Student: What surface does the binder cover on KstR, the HTH-type transcriptional repressor from Clostridium?

Tutor: A largely helical one, with a hydrophobic stretch bordered by charged side chains and loops. All structures and outcomes here are computed predictions, with no binding measurements behind them.

Student: The target sequence is: MPKIIRDLEKKIFNTSMELFLENGYEGVDMKMIAKKCSIAVGTLYNYYPNKKELYIAILNESWNDTFKRFDKLKTLQLTPREKVEKAILMLYEDIEKRRGLGKELLNKNIKDLIEDARVSEFKKALIKNMEMSISCLEKKEAYKDDNSINIRLAEILLVSIPILIESHRHEKEENIRFLNEMLDGFIL

The starting binder, a 65-residue minibinder, is: MSKKEKRKKILKLLLYLLLVSNNVDDDTVKFVLKAADRAFEEAGLSKEEAKEIVDEAIKSFLNLK

Predicted complex (target, then binder):
């Protein structure tokens, strides 16, 4: 593929990411993206047929490294608690790097995005990786018979991270401590 | 567990409830509510002490905005 086409595709990615962050998924259209990229709308449509396809492409590329790092984390010589702490830190930094892009996946009000099979599988994979990390932790007596605790804690952590970043942008250490301390009420 | 540590546990659970209430599965909200109810029972707090913790949680949540 010619370098110029790859360079333009990267510009479209970065520009679209900024627009989605500033305006939310629903506040962006293809005209806005093309204008900010200084290209004709027709040129943009040669790369992506619509806003949803562009958004999903950004998600897939952005999160591929995160899933690879989850796989590597499983093989490290660390305690289960240390692995969960690294998973929380990794997710926090990946969400922070993307400036909250993808928080719409956790918003039940954007049904056409949430109902896409690719988005659904991405969300399930992210939750499942956290759930598996948490499943290796011994639970307090009150929770040892709760078959749903791992997925409940995983969902709470994943939803909390973007909210904390948005509300407490300059308090990263405190936000990560808060997330880890949530687990203290449930694990040994 | 000290009374101070039990109070902190309740405060954190209430903060999580407020933080996630409209963004998670209803079953996850129920899970946090059940955990908070258990923490209140274990702490043996007076009605006044429980109200103070709830008020503190609401103040902390408003500071998150």

What happens when the binder gets F31Y in helix 2 and L64F in helix 3?

Tutor: The calculation disfavors the pair. Binder F31 lies against target Y143, I149, R152, L153, I156 and F186, while binder L64 touches target H168. The variant has no reliable placement, so neither mutation can be singled out.

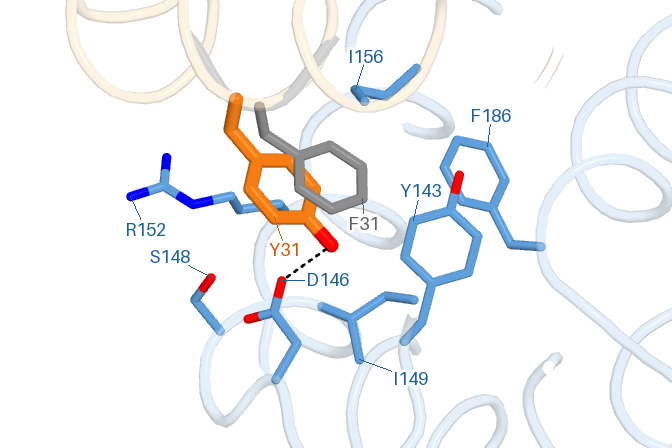
Binder mutation F31Y near target Y143, I149 and F186, with the old side chain gray, the new one orange and target residues blue. Each close-up shows one of several predicted models, with close polar atoms joined by dashes; the text counts only contacts that most of the models share.

Student: What about L19I in helix 1 with T28D in helix 2?

Tutor: The predicted effect is negative. Binder L19 rests on target I163, and binder T28 hydrogen-bonds to target R152 and E155. Aspartate might repel that glutamate, but the variant's position is too uncertain to tell.

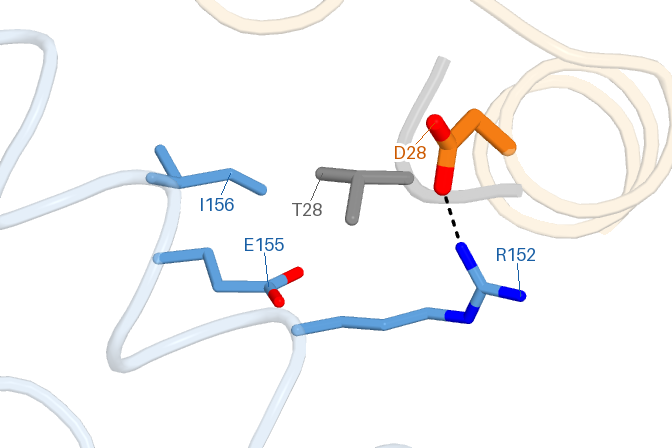
Binder mutation T28D with target R152, E155 and I156.

Student: And N23Y with D25S, in the loop between those helices?

Tutor: The modelled interaction gets stronger, making this the best design so far. Where asparagine reaches only target V159, tyrosine also covers L106 and I163. Serine keeps the backbone hydrogen bond to target E155 and adds hydrogen bonds to R152 and E155. Wider hydrophobic coverage and removing an acid beside a glutamate could both help.

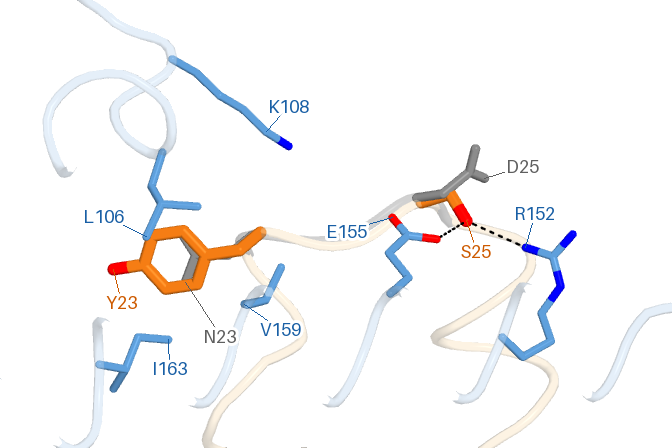
Binder mutations N23Y and D25S with target L106, R152, E155, V159 and I163.

Student: Building on that, what does L13F do in helix 1?

Tutor: It is disfavored by the calculation. The leucine touches target F186, whereas the ring meets M182. Binder K12 loses its salt bridge to target E181, and binder Y16 its hydrogen bond to the backbone of target F178. In this arrangement, the ring seems to fit at its neighbors' expense.

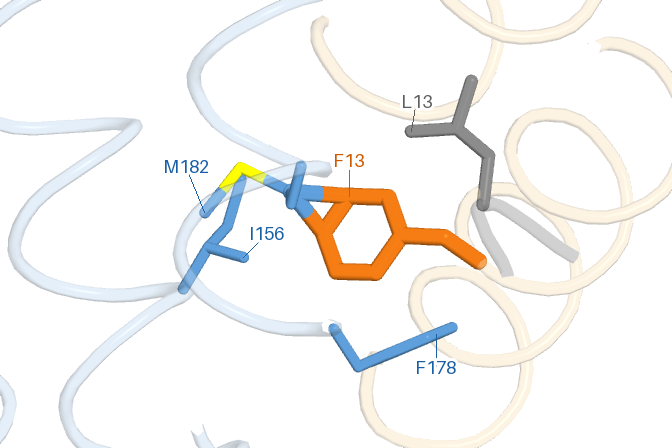
Binder mutation L13F with target I156, F178 and M182, the old binder superimposed on the new pose.

Student: How about L19M with the loop mutation V24I?

Tutor: The modelled interaction weakens. Methionine keeps the leucine's contacts with target S160 and I163 and adds L164, while isoleucine touches target E155 and V159 just as valine does. These contacts don't explain the decline.

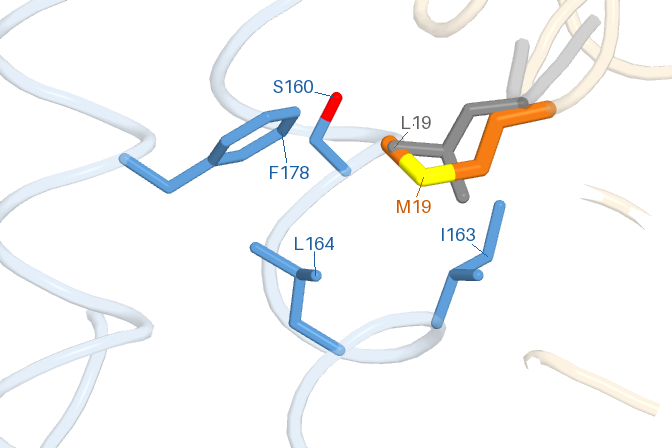
Binder mutation L19M with target S160, I163 and L164.

Student: What of S21P and N22Q, both in the loop?

Tutor: Together they are predicted to be advantageous, and both carry forward. The serine has no lasting contact, and proline only grazes target K108. Glutamine retains a hydrogen bond to the K108 backbone and adds contact with target N107.

The binder also shifts: its K9 and L13 meet target F178, and its Y16 meets target I163, although the salt bridge from binder K12 disappears. Proline may stiffen the loop, but its share of the gain is unknown.

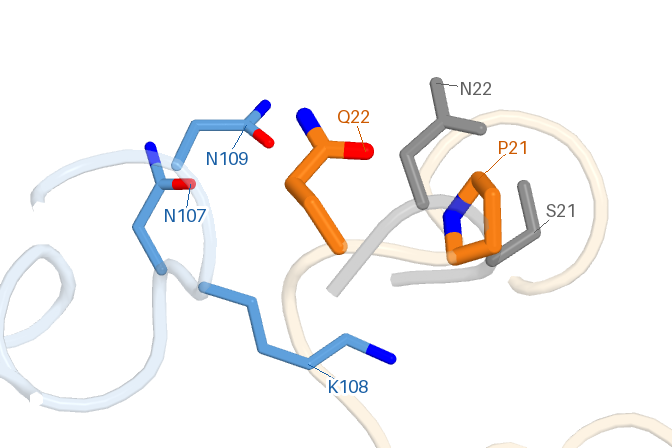
Binder mutations S21P and N22Q with target N107, K108 and N109, the old binder superimposed on the new pose.

Student: Suppose that design gets Y23E and F31Y.

Tutor: The pair is predicted to be severely damaging. Binder Y23 now spans target K103, L106, N107 and V159, a surface that glutamate would probably cover poorly. Binder F31 changes too, however, and no dependable pose emerges.

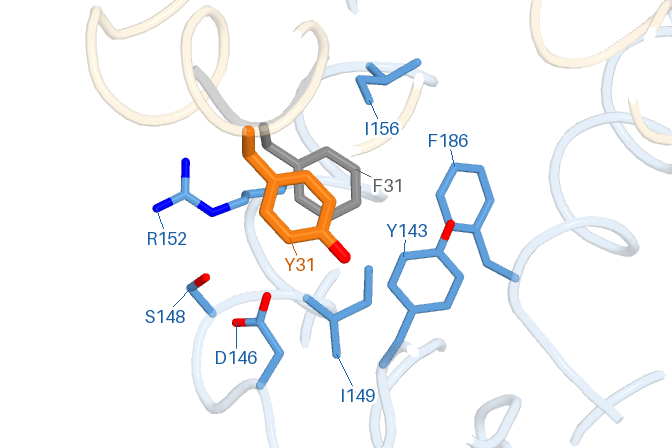
Binder mutation F31Y with target Y143, I149, R152 and F186.

Student: And V24D alone?

Tutor: The calculation strongly disfavors it and cannot settle on a placement. The valine leans on target V159 while its backbone hydrogen-bonds to target K108. A carboxylate is probably costly beside that hydrophobic side chain and the acidic target E155.

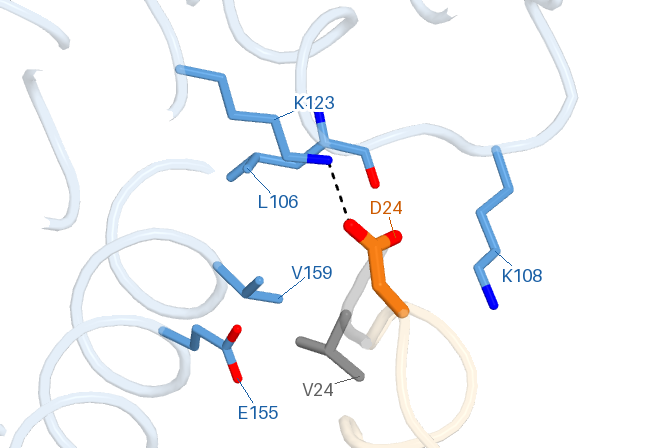
Binder mutation V24D with target K108, E155 and V159.

Student: What does S25F do in the same loop?

Tutor: The modelled interaction becomes much weaker. Phenylalanine lies against target K123 and E155, but the serine's hydrogen bonds to target R152 and E155 vanish, and binder Y23 leaves target K103. This charged spot appears to suit a small hydroxyl better than a bulky ring.

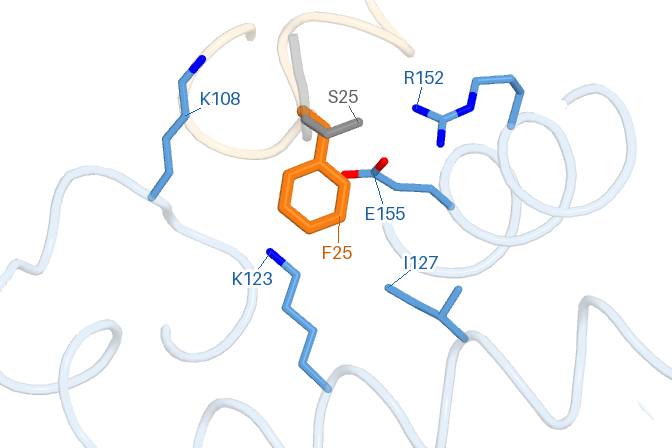
Binder mutation S25F with target K123, R152 and E155.

Student: How does I10Y in helix 1 fare with F31Y?

Tutor: The predicted effect is strongly negative. Binder Y10 adds target F178 to the isoleucine's M182 contact. Binder Y31 hydrogen-bonds to target D146 and S148, but lacks the phenylalanine's contacts with Y143, L153 and I156. Its hydroxyl may draw the ring out of the hydrophobic pocket. Every variant containing F31Y is disfavored, though each includes another mutation.

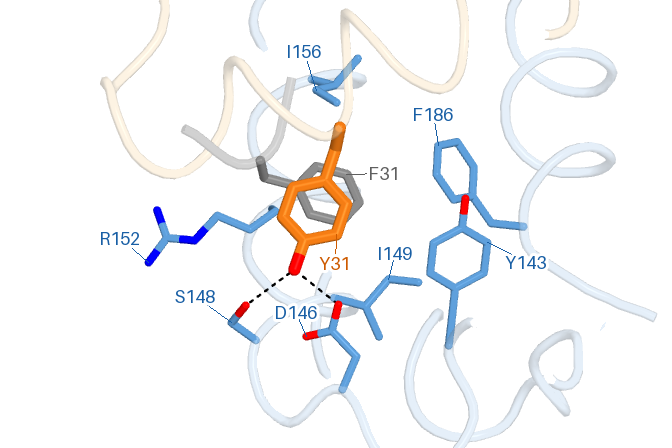
Binder mutation F31Y with target Y143, D146, S148 and I156.

Student: What about K6R in helix 1 with Y23I?

Tutor: That pair is heavily disfavored by the calculation, and its pose is unresolved. Binder K6 touches target E181, and arginine preserves the charge. I suspect the loss of the broad tyrosine ring over target L106 and V159, though the effects aren't separated.

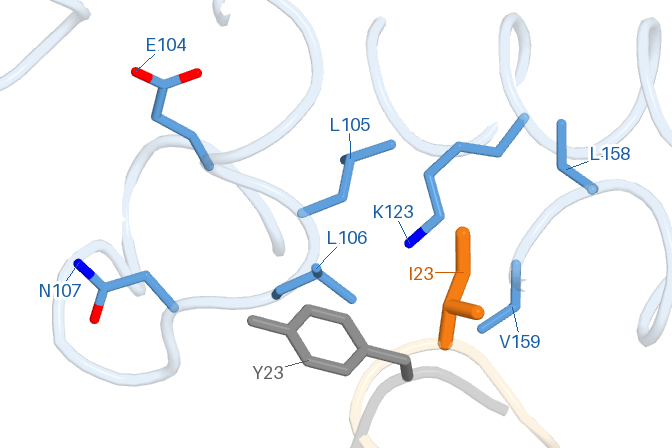
Binder mutation Y23I with target L106, N107 and V159.

Student: And Y16F in helix 1 with D27W in helix 2?

Tutor: The modelled interaction weakens sharply. Binder Y16 sits on target I163, and binder D27 just brushes target R152. One mutation removes a hydroxyl and the other swaps a charge for bulk, but without a credible pose the cause stays open.

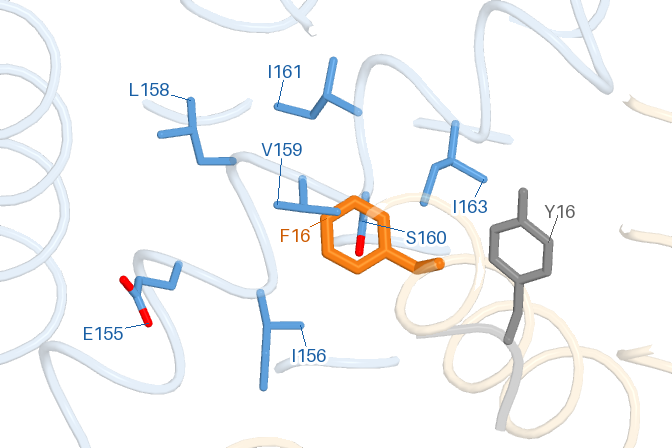
Binder mutation Y16F with target I156, V159 and I163, the variant superimposed on the earlier design's pose.

Student: What happens with L17D in helix 1 and D26A in helix 2?

Tutor: They are predicted to be very damaging, and the binder has no clear placement. Binder L17 contacts target I156, and binder D26 forms a salt bridge with target K108. Putting charge on a hydrophobic surface and removing an ion pair could each hurt.

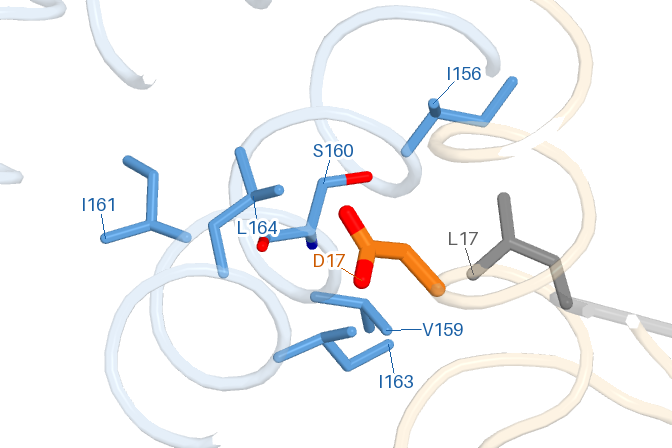
Binder mutation L17D with target I156, V159 and S160, the variant superimposed on the earlier design's pose.

Student: How about L13N with L17Y?

Tutor: Here the predicted effect is large and negative. The binder moves: its position 13 trades target S160 and F178 for a hydrogen bond to H168, and its position 17 goes from target I156 to I163. Binder R7 gains a salt bridge to target E181, while binder D26 loses its bridge to target K108. The new polar contacts apparently cannot replace the earlier fit.

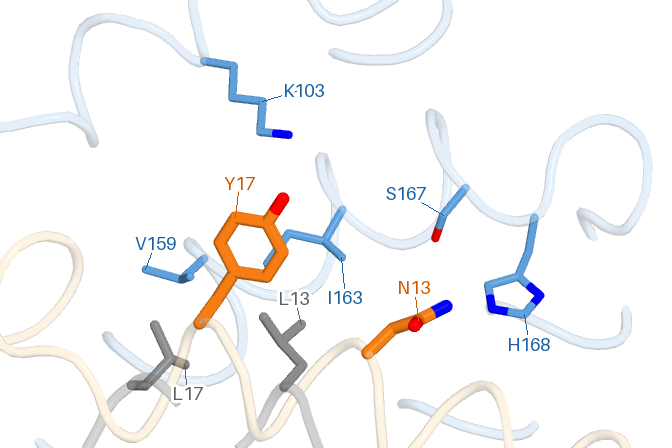
Binder mutations L13N and L17Y with target I163 and H168, the old binder superimposed on the new pose.

Student: What does A39F do in helix 2?

Tutor: The calculation favors it, so it joins the best design so far. Alanine makes no consistent target contact, whereas phenylalanine reaches target G185 and F186. Glycine has no side chain, which probably leaves room for the ring beside an aromatic neighbor.

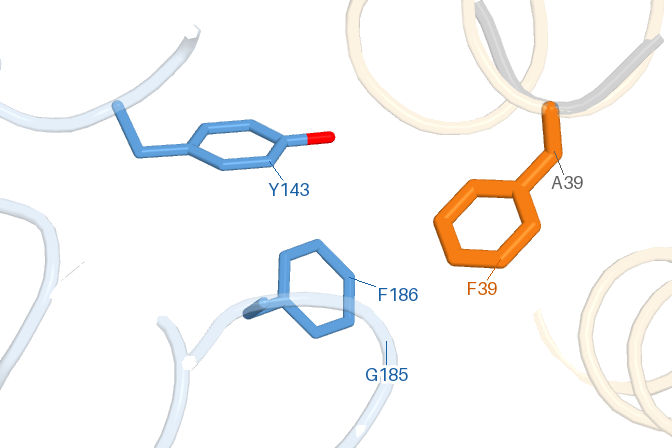
Binder mutation A39F with target Y143, G185 and F186.

Student: And L13F with R38I in helix 2?

Tutor: The predicted effect is positive, and both are kept. Binder F13 retains the leucine's contacts with target S160 and F178 and adds I163, L164 and M182. Binder I38 touches target A142 and Y143, as the arginine does. Binder I10 also gains target F178 and E181, while binder L17 leaves target I156.

L13F alone is disfavored in the earlier pose, so the intervening shift may have made room for the ring. R38I could also account for the gain.

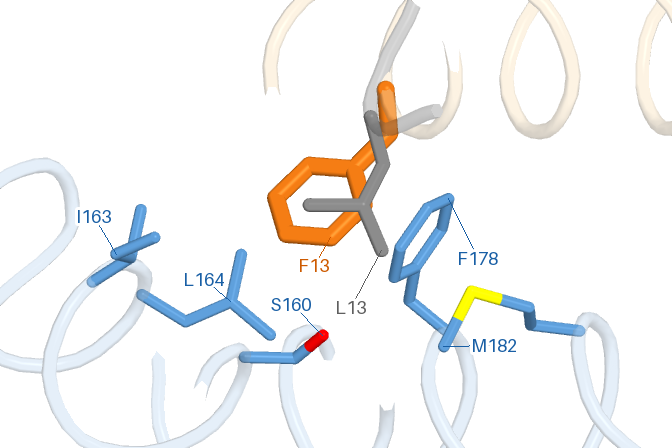
Binder mutation L13F with target S160, I163, L164, F178 and M182.

Student: What about V24I with E42Q in helix 2?

Tutor: They are predicted to be tolerated, with essentially no change, and are not carried forward. Isoleucine keeps the backbone hydrogen bond to target K108 and adds contact with V159, while glutamine gives up the salt bridge to target K140. A gain and a loss may cancel.

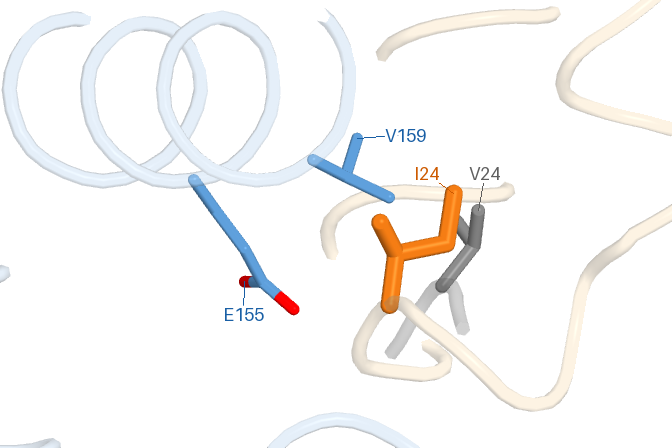
Binder mutation V24I with target E155 and V159.

Student: Which design is best overall?

Tutor: The one carrying L13F, S21P, N22Q, N23Y, D25S, R38I and A39F. Its modelled interaction is much stronger than the starting binder's, and its interface is confidently predicted.

Its sequence is: MSKKEKRKKILKFLLYLLLVPQYVSDDTVKFVLKAADIFFEEAGLSKEEAKEIVDEAIKSFLNLK

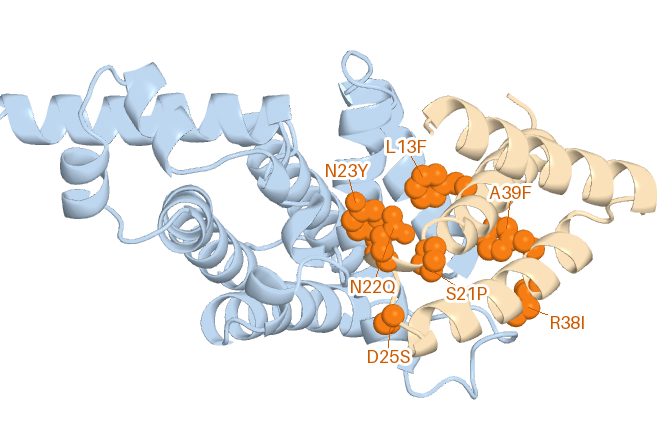
The final complex, with the target pale blue, the binder pale orange and side chains that differ from the start as orange spheres.

Student: So what does this target want from a binder?

Tutor: The predictions favor aromatic rings on its hydrophobic patches: binder F31 among target Y143, I149, L153, I156 and F186; binder F39 over target G185 and F186; binder Y23 across target L106 and V159; and, when the pose allows, binder F13 against target I163, L164, F178 and M182. They also favor small hydroxyl side chains at binder 25 and 28, facing target R152 and E155, and a loop, with P21 and Q22, whose backbone hydrogen-bonds to target K108.

The clearest things they disfavor are aspartate at binder 24 and a bulky ring at 25. Paired mutations also suggest avoiding tyrosine at binder 31, acids at 17 or 28, and giving up the ring at 23.